# An antibody Fv modelled against an Opitutae acyl-CoA thioesterase

The surface covered by this antibody Fv lay on an acyl-CoA thioesterase from Opitutae. It comprised a largely nonpolar stretch of strand rich in valine and proline, a loop bearing threonine and arginine, another bearing glutamate, and a short charged helix. All structures and outcomes here were computed rather than measured, with each effect resting on a prediction model's score for the interface.

Target sequence: MPSEFSITRTVEFSETDMAGIVHFANFFYWMEACETAFYRSLPVPLVSFVPGQVLGWPRVRVSCDYRVPLRFNDTVGVKLFVKKIGTRSIGYLFQFRKDGVLCAQGEVTAVCVTAGEQGAMVPAPIPEDVRALLQVAPESAWKE

Starting Fv: VH: EVQLQQSGPELVKPGASVKISCKASGYTFTKYSMNWMKQSPEKSLEWIGEIFIRTGETTDNQKFKAKATLTVDKSSSTAYMQLKSLTSEDSAVYYCARSEIRYWGQGTSVTVSS VL: DIVLTQSPASLAVSLGQRATISCRASESLELIGLNYLQWYQQKPGQPPKVLIYAGSYLASGVPARFSGSGSGTDFSLNIHPVEEDDIAMYFCQQILDDADTFGGGTKLEIK

Predicted structure:
């Protein structure tokens, strides 16, 4: 069961500002790209449009702490950790590294929703078969 | 049909332990977690905790952490709650409920005679 | 801890009239436009039965005379018209955090 996932990317010119530093908002797009790629890597889908199954994972809290600037053409490792699995929510932690140096760290909280009996989005507990696809990362994997 | 059949009433002495069973049928037991609730004689409901059937992991209400132990036997599709060191304050009806807290067992009355 | 306060504790209503039960939360139960609150009916000698999901959605098999309203911290369960079969205890429950919490309950009687 995975507790981690990573992607790499090269910083594009369009992702930088006048100072040549990655604009802070792009870290959120990178977190979403990593999370989506993580979902694609799982053996079964986390999302279904069938009533009574997981409809989606809306994000309810996002944050990012910036430490070391990233620049055009930098190769950035984006690593996702499953930090917490609640009854109705999952917490992810993201680390952004260049050449082993931690440049930024983000957090995302996503909540489980389903289609209610009337077709509207409603809160739902994480189904056990979906929960079984994930494992919480040990604190030692990210805390260093 | 989804059914949760609980064990029968318990009359016990202070300091004893009791183990309540909740046998599930009509669905795939490992697909849903099991919740436990206490309902005191004044009819208030309290959530005791939740057990995830596949892993045996629990999420517990801190108030009940020293009192209640949740376990599961996958082969018999049965969830268990053990209550220990019973006092008169533990006299209540106890319910199991499948996740979404929609399907409930019939309840198990526990009476602790002082 | 999220505290739910139900009022009144007891309510007597004539047949055919409206019963209104209030549930107030110590913090908002609204997240992404969803209300993390449920309503239950418990008839004597029976386990609770869910009536309302997400503050306002009627559960399958529940009569249309039940309705839920409100958002954030203030929620109401309405029964109109009240029928004899509605004599029960009614509970609200928050599902926002993992430590589920119930309201203290409201007893409905027929006058």
């Amino acid at each position: 069961m995975p507790s981690e996932f990573s992607i790499t990317r090269t910083v594009e010119f369009s992702e930088t500002d006048m100072a040549g530093i990655v604009h802070f908002a792009n870290f959120f797009y990178w977190m979403e790209a990593c999370e989506t790629a993580f979902y694609r890597s799982l053996p079964v889908p986390l999302v279904s449009f069938v009533p009574g199954q997981v409809l989606g994972w809306p994000r309810v809290r996002v944050s990012c702490d910036y430490r070391v600037p990233l620049r055009f053409n930098d190769t950035v490792g984006v690593k996702l950790f499953v930090k917490k699995i609640g009854t109705r929510s999952i917490g992810y932690l993201f680390q952004f590294r260049k050449d082993g140096v931690l440049c930024a760290q983000g957090e995302v909280t996503a909540v489980c929703v389903t289609a209610g009996e009337q077709g509207a989005m409603v809160p739902a507990p994480i189904p056990e078969d979906v929960r079984a696809l994930l494992q919480v990362a040990p604190e030692s994997a990210w805390k260093e | 049909e989804v059914q949760l059949q609980q064990s029968g009433p318990e009359l016990v002495k202070p300091g004893a332990s009791v183990k309540i069973s909740c046998k599930a049928s009509g669905y795939t037991f490992t697909k849903y977690s099991m919740n436990w609730m206490k309902q005191s004689p004044e009819k208030s409901l309290e959530w005791i905790g939740e057990i995830f059937i596949r892993t045996g992991e629990t999420t517990d209400n801190q108030k009940f952490k020293a009192k209640a132990t949740l376990t599961v036997d996958k082969s018999s599709s049965t969830a268990y709650m053990q209550l220990k060191s019973l006092t008169s304050e533990d006299s209540a009806v106890y319910y199991c409920a499948r996740s979404e807290i929609r399907y409930w067992g019939q309840g198990t009355s526990v009476t602790v005679s002082s | 801890d999220i505290v739910l306060t139900q009022s009144p504790a007891s309510l007597a209503v004539s047949l055919g009239q409206r019963a209104t039960i209030s549930c107030r939360a110590s913090e908002s139960l609204e997240l992404i436009g969803l209300n993390y609150l449920q309503w239950y009916q418990q008839k004597p000698g029976q386990p609770p039965k869910v009536l309302i999901y997400a503050g306002s959605y009627l559960a399958s098999g529940v009569p249309a005379r039940f309705s839920g309203s409100g958002s954030g911290t203030d929620f109401s369960l309405n029964i109109h018209p009240v029928e004899e079969d509605d004599i029960a205890m009614y509970f609200c429950q928050q599902i926002l955090d993992d430590a589920d919490t119930f309201g203290g309950g409201t007893k409905l009687e027929i006058k």

Numbering runs sequentially along each chain rather than following an antibody scheme. Each variant was built on and compared with the template, meaning the best design up to that point.

In the starting model, the light chain covered the target's Pro58, Val60 and Met121 to Pro123, and met the loop from Gly86 to Arg88. The heavy chain faced the target's Pro125 and the helix carrying Glu128, Asp129 and Arg131, and also reached Thr87 and Glu117.

## CDR-L1 and the rim of the interface

Light-chain N35S made no appreciable difference to the score. Asparagine and serine alike only grazed the target's Pro123, so there was little direct contact to lose. Elsewhere, the backbone of heavy-chain Arg54 gained a hydrogen bond to the target's Glu128, without evident benefit.

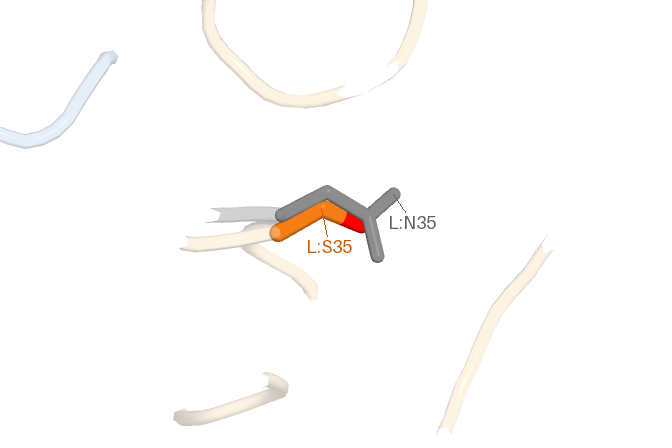
Light-chain N35S, with the old side chain in gray and the new in orange; target residues, blue in the close-ups, are too distant to appear here. Here and below, any dashes link polar atoms that lie close in one sampled model; the text follows the consensus of the predictions, so the two can differ.

Heavy-chain E50Q with light-chain A54T+L58N+D98T was disfavored by the calculation. Heavy-chain Gln50 kept the hydrogen bond to the target's Thr87, and light-chain position 54 shifted its packing from Val122 to Pro123. Light-chain Asp98 had rested against the target's Gly86 and hydrogen-bonded to the Thr87 backbone, whereas threonine held no lasting contact. Light-chain position 58 lost its faint contacts, and the salt bridge from heavy-chain Arg102 to the target's Glu117 disappeared. The lost polar contacts were plausible causes, but the mutations were not tested separately.

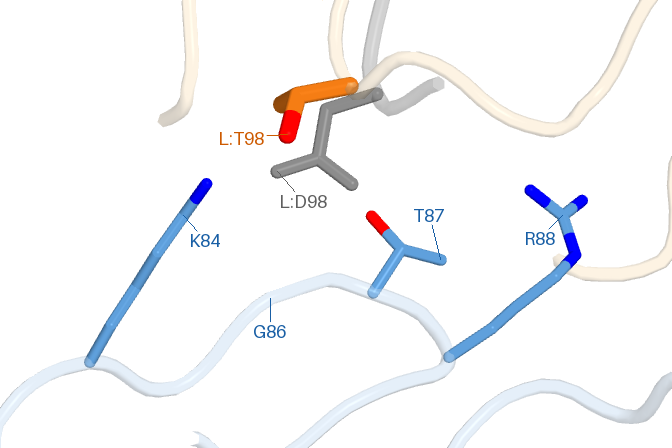
Light-chain D98T beside the target's Lys84, Gly86, Thr87 and Arg88.

Heavy-chain T30K+E50N scored about level with the template. Lys30, like the threonine before it, scarcely reached the target's Glu128. The shorter Asn50 gave up the hydrogen bond to the target's Thr87, which suggested that this bond was dispensable.

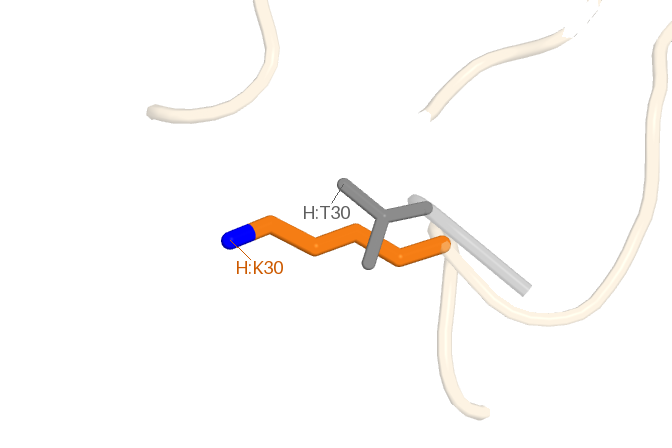
Heavy-chain T30K, with no target residue near enough to be drawn.

The calculation was also indifferent to heavy-chain R54K. Arginine had only skimmed the target's Glu128, Asp129 and Ala132, while lysine packed against Ala132 and bonded to Glu128 through its backbone. Both offered a positive charge to the acidic helix, and the closer contact was not rewarded.

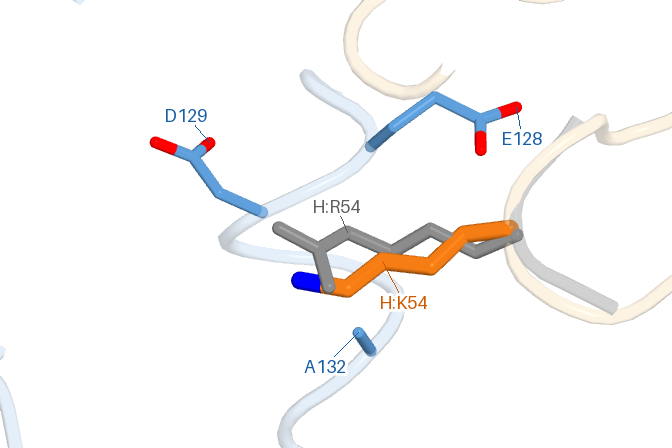
Heavy-chain R54K beside the target's Glu128, Asp129 and Ala132.

Light-chain N35K was superior by the score and became the template. Lysine touched the target's Pro123 as faintly as asparagine had, so direct contact did not explain the gain. Neighboring light-chain Leu34 now also packed against the target's Val113, hinting that CDR-L1 had settled better onto the nonpolar strand. The backbone bond from heavy-chain Arg54 to Glu128 appeared too, but it had already turned up in variants that did not improve.

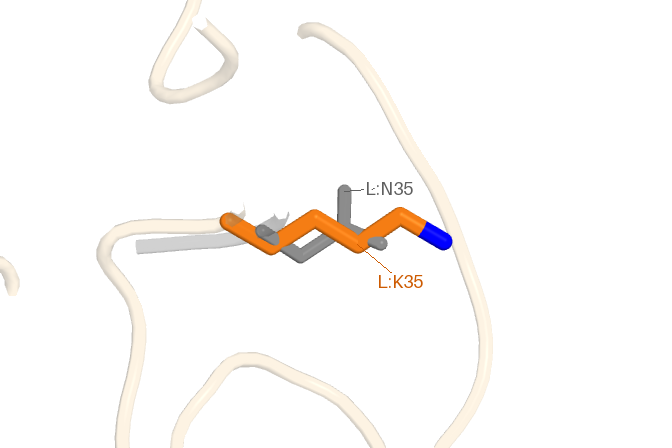
Light-chain N35K, with no target residue within drawing range.

## Around the target's Glu117, Val122 and Glu128

Heavy-chain S33G with light-chain Y57V left the score essentially unchanged. Heavy-chain position 33 bonded to the target's Glu128 through its backbone, which glycine could do as well as serine, although the equivalent bond from heavy-chain Arg54 was lost. Light-chain Tyr57 had lain against the target's Val122, and the smaller valine met Glu117 instead. The aromatic ring therefore seemed nonessential here.

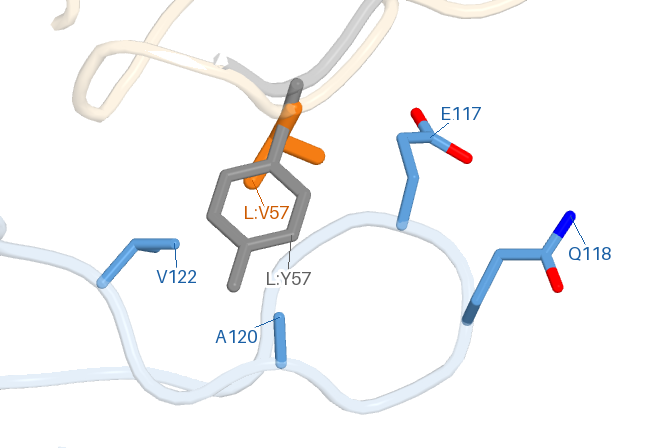
Light-chain Y57V near the target's Glu117, Gln118, Ala120 and Val122.

Heavy-chain R54H with light-chain I95Y was neither favored nor disfavored. Heavy-chain His54 retained the backbone bond to the target's Glu128 and added packing against Glu128 and Ala132. Light-chain Tyr95 preserved isoleucine's backbone bond and packing with the target's Arg88, and extended to Pro123. Both sites accommodated a ring, but the extra contacts brought no net gain.

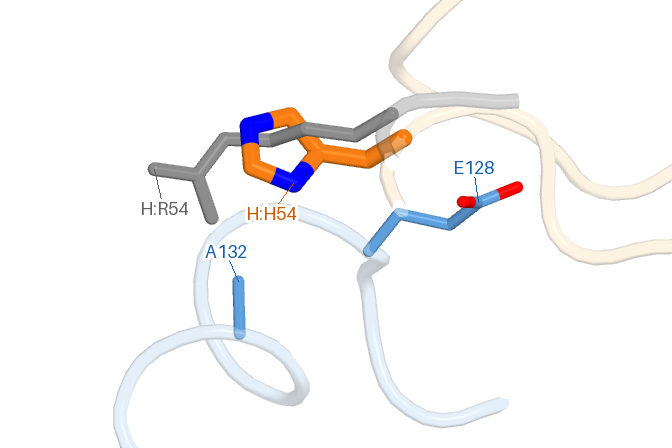
Heavy-chain R54H next to the target's Glu128 and Ala132.

For heavy-chain I53K with light-chain L34I, the score again held steady. Heavy-chain position 53 kept its hydrogen bond to the target's Glu128, as expected of a bond made by the backbone. Light-chain Ile34 still covered the target's Met121, Val122 and Pro123 but no longer reached Val113. New packing of heavy-chain Ser99 on Pro125 and light-chain Ile95 on Pro123 may have offset that loss.

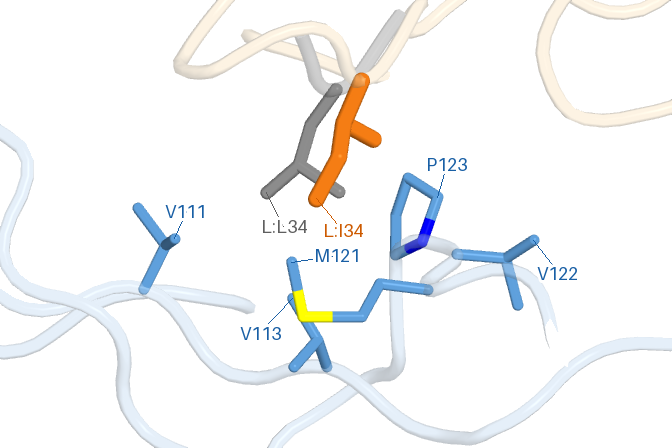
Light-chain L34I among the target's Val111, Val113, Met121, Val122 and Pro123.

Light-chain A59Y came out on a par with the template. Alanine had made no persistent contact, and tyrosine reached the target's Glu117. Laying a ring against a charged loop residue apparently added little, and the template still carried N35K alone.

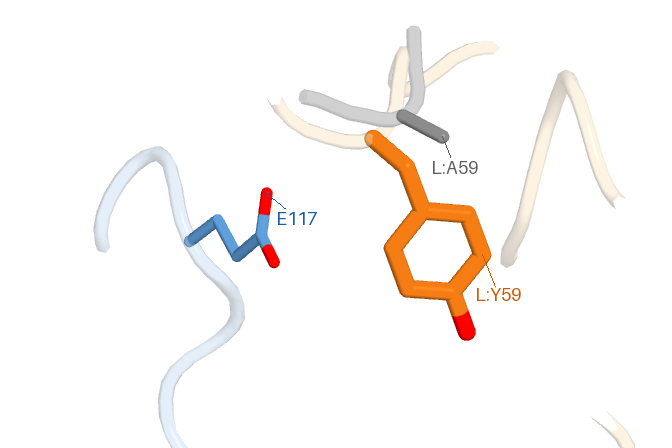
Light-chain A59Y alongside the target's Glu117.

## Contacts with the target's Arg88 and Pro123

Light-chain Y53S+I95A was inferior by the score. The framework residue Tyr53 had packed against the target's Val122, and serine lost that contact. Ala95 still touched the target's Arg88 but no longer made the backbone hydrogen bond. Both mutations removed nonpolar bulk, which probably loosened the fit, though their shares of the loss were unresolved.

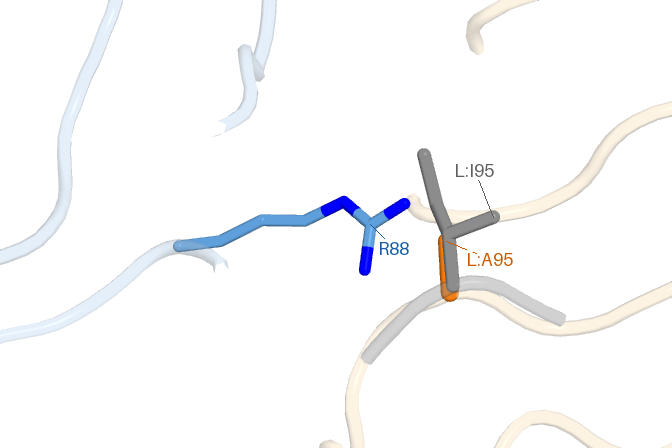
Light-chain I95A next to the target's Arg88.

The calculation strongly disfavored heavy-chain K31R+Y32K with light-chain Y36V+I95W. In the template, the two heavy-chain residues had only brushed the target's Glu128, while light-chain Tyr36 packed against Pro123 and light-chain Ile95 engaged Arg88. The variant could not be placed reliably on the target, so no new contacts could be read. Removing the tyrosine ring or crowding Arg88 with tryptophan were possible causes.

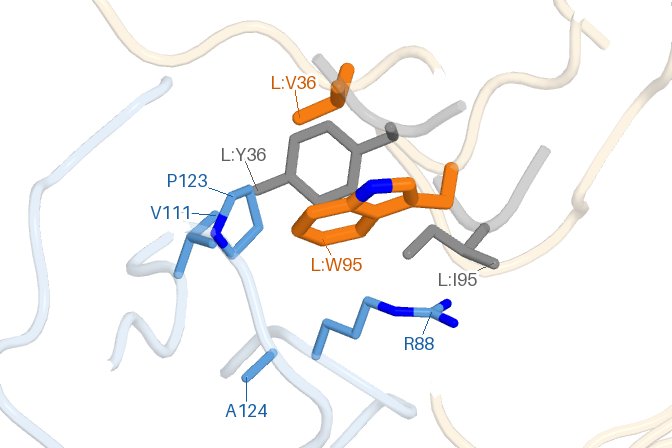
Light-chain Y36V+I95W with the target's Arg88, Val111, Pro123 and Ala124.

Light-chain Y36M, on its own, was far inferior by the score. Methionine still packed against the target's Pro123, but the surrounding contacts changed. Light-chain Leu34 lost Val122 and Pro123, and light-chain Ile95 lost its backbone bond to Arg88. New packing of Ile95 on Pro123 and heavy-chain Ser99 on Pro125 did not compensate. Aromatic rings pack well against proline, and the rigid tyrosine probably also braced its neighbors in a way flexible methionine could not. Its loss may likewise have hurt the variant containing Y36V.

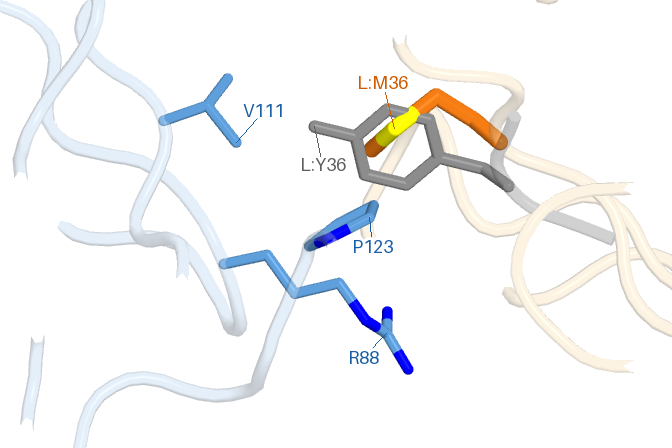
Light-chain Y36M near the target's Arg88, Val111 and Pro123.

Heavy-chain T30V+F52G with light-chain Y53F+D100R was disfavored. Heavy-chain position 30 remained marginal, but Gly52 lost the phenylalanine's packing against the target's Glu128 and Arg131, and light-chain Phe53 only grazed Val122. Light-chain Asp100 had formed a salt bridge with the target's Arg88. Arginine instead packed on and hydrogen-bonded to Thr87, bringing a like charge close to Arg88.

Light-chain Asp98 also lost its hold on that loop, and heavy-chain Ser33 its bond to Glu128, while heavy-chain Thr55 gained contact with Ala132. Repulsion and lost aromatic packing were both credible explanations.

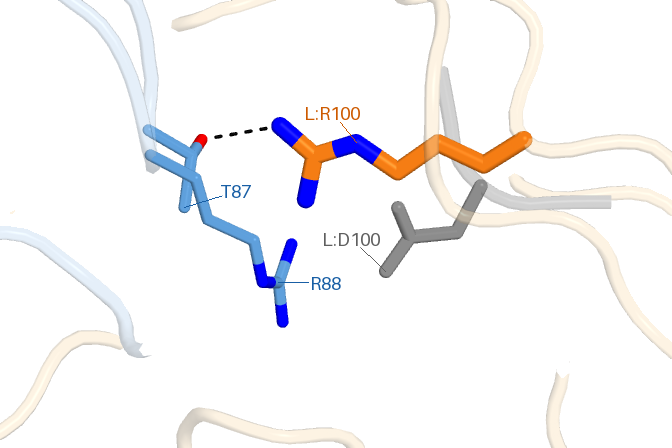
Light-chain D100R beside the target's Thr87 and Arg88.

## The target's helix and Pro125

Heavy-chain R54K+T55V+I101F with light-chain I95V was favored by the calculation, and all four mutations entered the template. Heavy-chain Lys54 kept the backbone bond to the target's Glu128, packed against Glu128 and Ala132, and formed a salt bridge with Asp129. Heavy-chain Val55 met Ala132, a suitable nonpolar partner, where threonine had made no stable contact. Heavy-chain Phe101 came just within reach of Arg88, and light-chain Val95 preserved isoleucine's contacts with it.

Heavy-chain Ser99 gained a backbone bond to Arg88 and packing on Pro125, while heavy-chain Ser33 lost its bond to Glu128. Fuller coverage of the helix may have helped, but R54K alone had been neutral on the earlier template, and no single mutation could be credited.

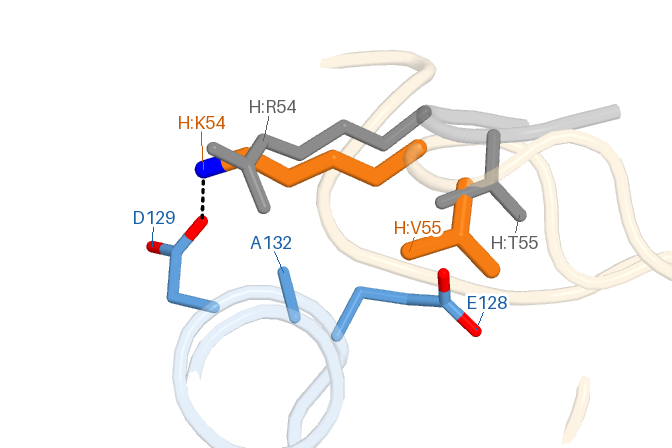
Heavy-chain R54K+T55V against the target's Glu128, Asp129 and Ala132.

Heavy-chain S33H with light-chain D100P proved superior by the score and was carried forward. Heavy-chain Ser33 had by now been only skimming the target's Glu128, whereas histidine packed against Pro125, another pairing of a ring with proline. Light-chain Pro100 gave up the salt bridge to the target's Arg88 and made no lasting contact, so that bridge was not required in this combination. Light-chain Tyr53 gained packing on the target's Gly116, and light-chain Ser60 a backbone bond to Glu117. Either mutation could have driven the gain.

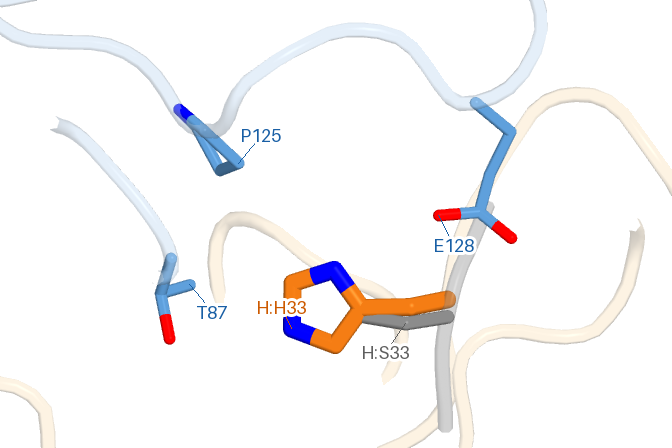
Heavy-chain S33H with the target's Thr87, Pro125 and Glu128.

## The interface as a whole

The best design combined heavy-chain S33H+R54K+T55V+I101F with light-chain N35K+I95V+D100P. It was far superior to the starting Fv by the score, and its interface was predicted with confidence.

Final Fv: VH: EVQLQQSGPELVKPGASVKISCKASGYTFTKYHMNWMKQSPEKSLEWIGEIFIKVGETTDNQKFKAKATLTVDKSSSTAYMQLKSLTSEDSAVYYCARSEFRYWGQGTSVTVSS VL: DIVLTQSPASLAVSLGQRATISCRASESLELIGLKYLQWYQQKPGQPPKVLIYAGSYLASGVPARFSGSGSGTDFSLNIHPVEEDDIAMYFCQQVLDDAPTFGGGTKLEIK

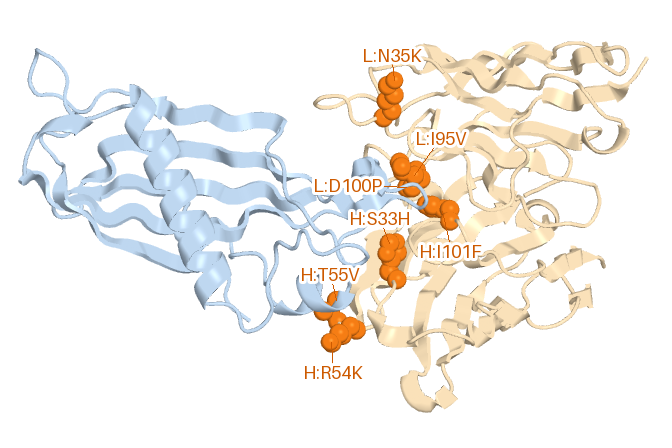
The final complex, with the target in pale blue, the binder in pale orange and side chains that differ from the start as orange spheres.

The predictions favored nonpolar cover for the target's strand, above all light-chain Tyr36 on Pro123, supported by leucine or isoleucine at light-chain 34 and probably by light-chain Tyr53 on Val122. Lysine was preferred at light-chain 35, apparently for indirect reasons. Against the target's helix and Pro125, the favored heavy-chain set was His33 and Phe52 for ring packing, Val55 for Ala132, and Lys31 and Lys54 for the charge of Asp129.

At the target's Gly86 to Arg88 loop, the favored designs kept light-chain Asp98 and a medium-sized nonpolar residue at light-chain 95, where tyrosine was also tolerated. They also retained heavy-chain Arg102 opposite the target's Glu117.

The clearest thing to avoid was replacing light-chain Tyr36. On the weaker evidence of combined mutations, the predictions also argued against stripping bulk from heavy-chain 52 or light-chain 53 and 95, and against placing a positive charge beside the target's Arg88.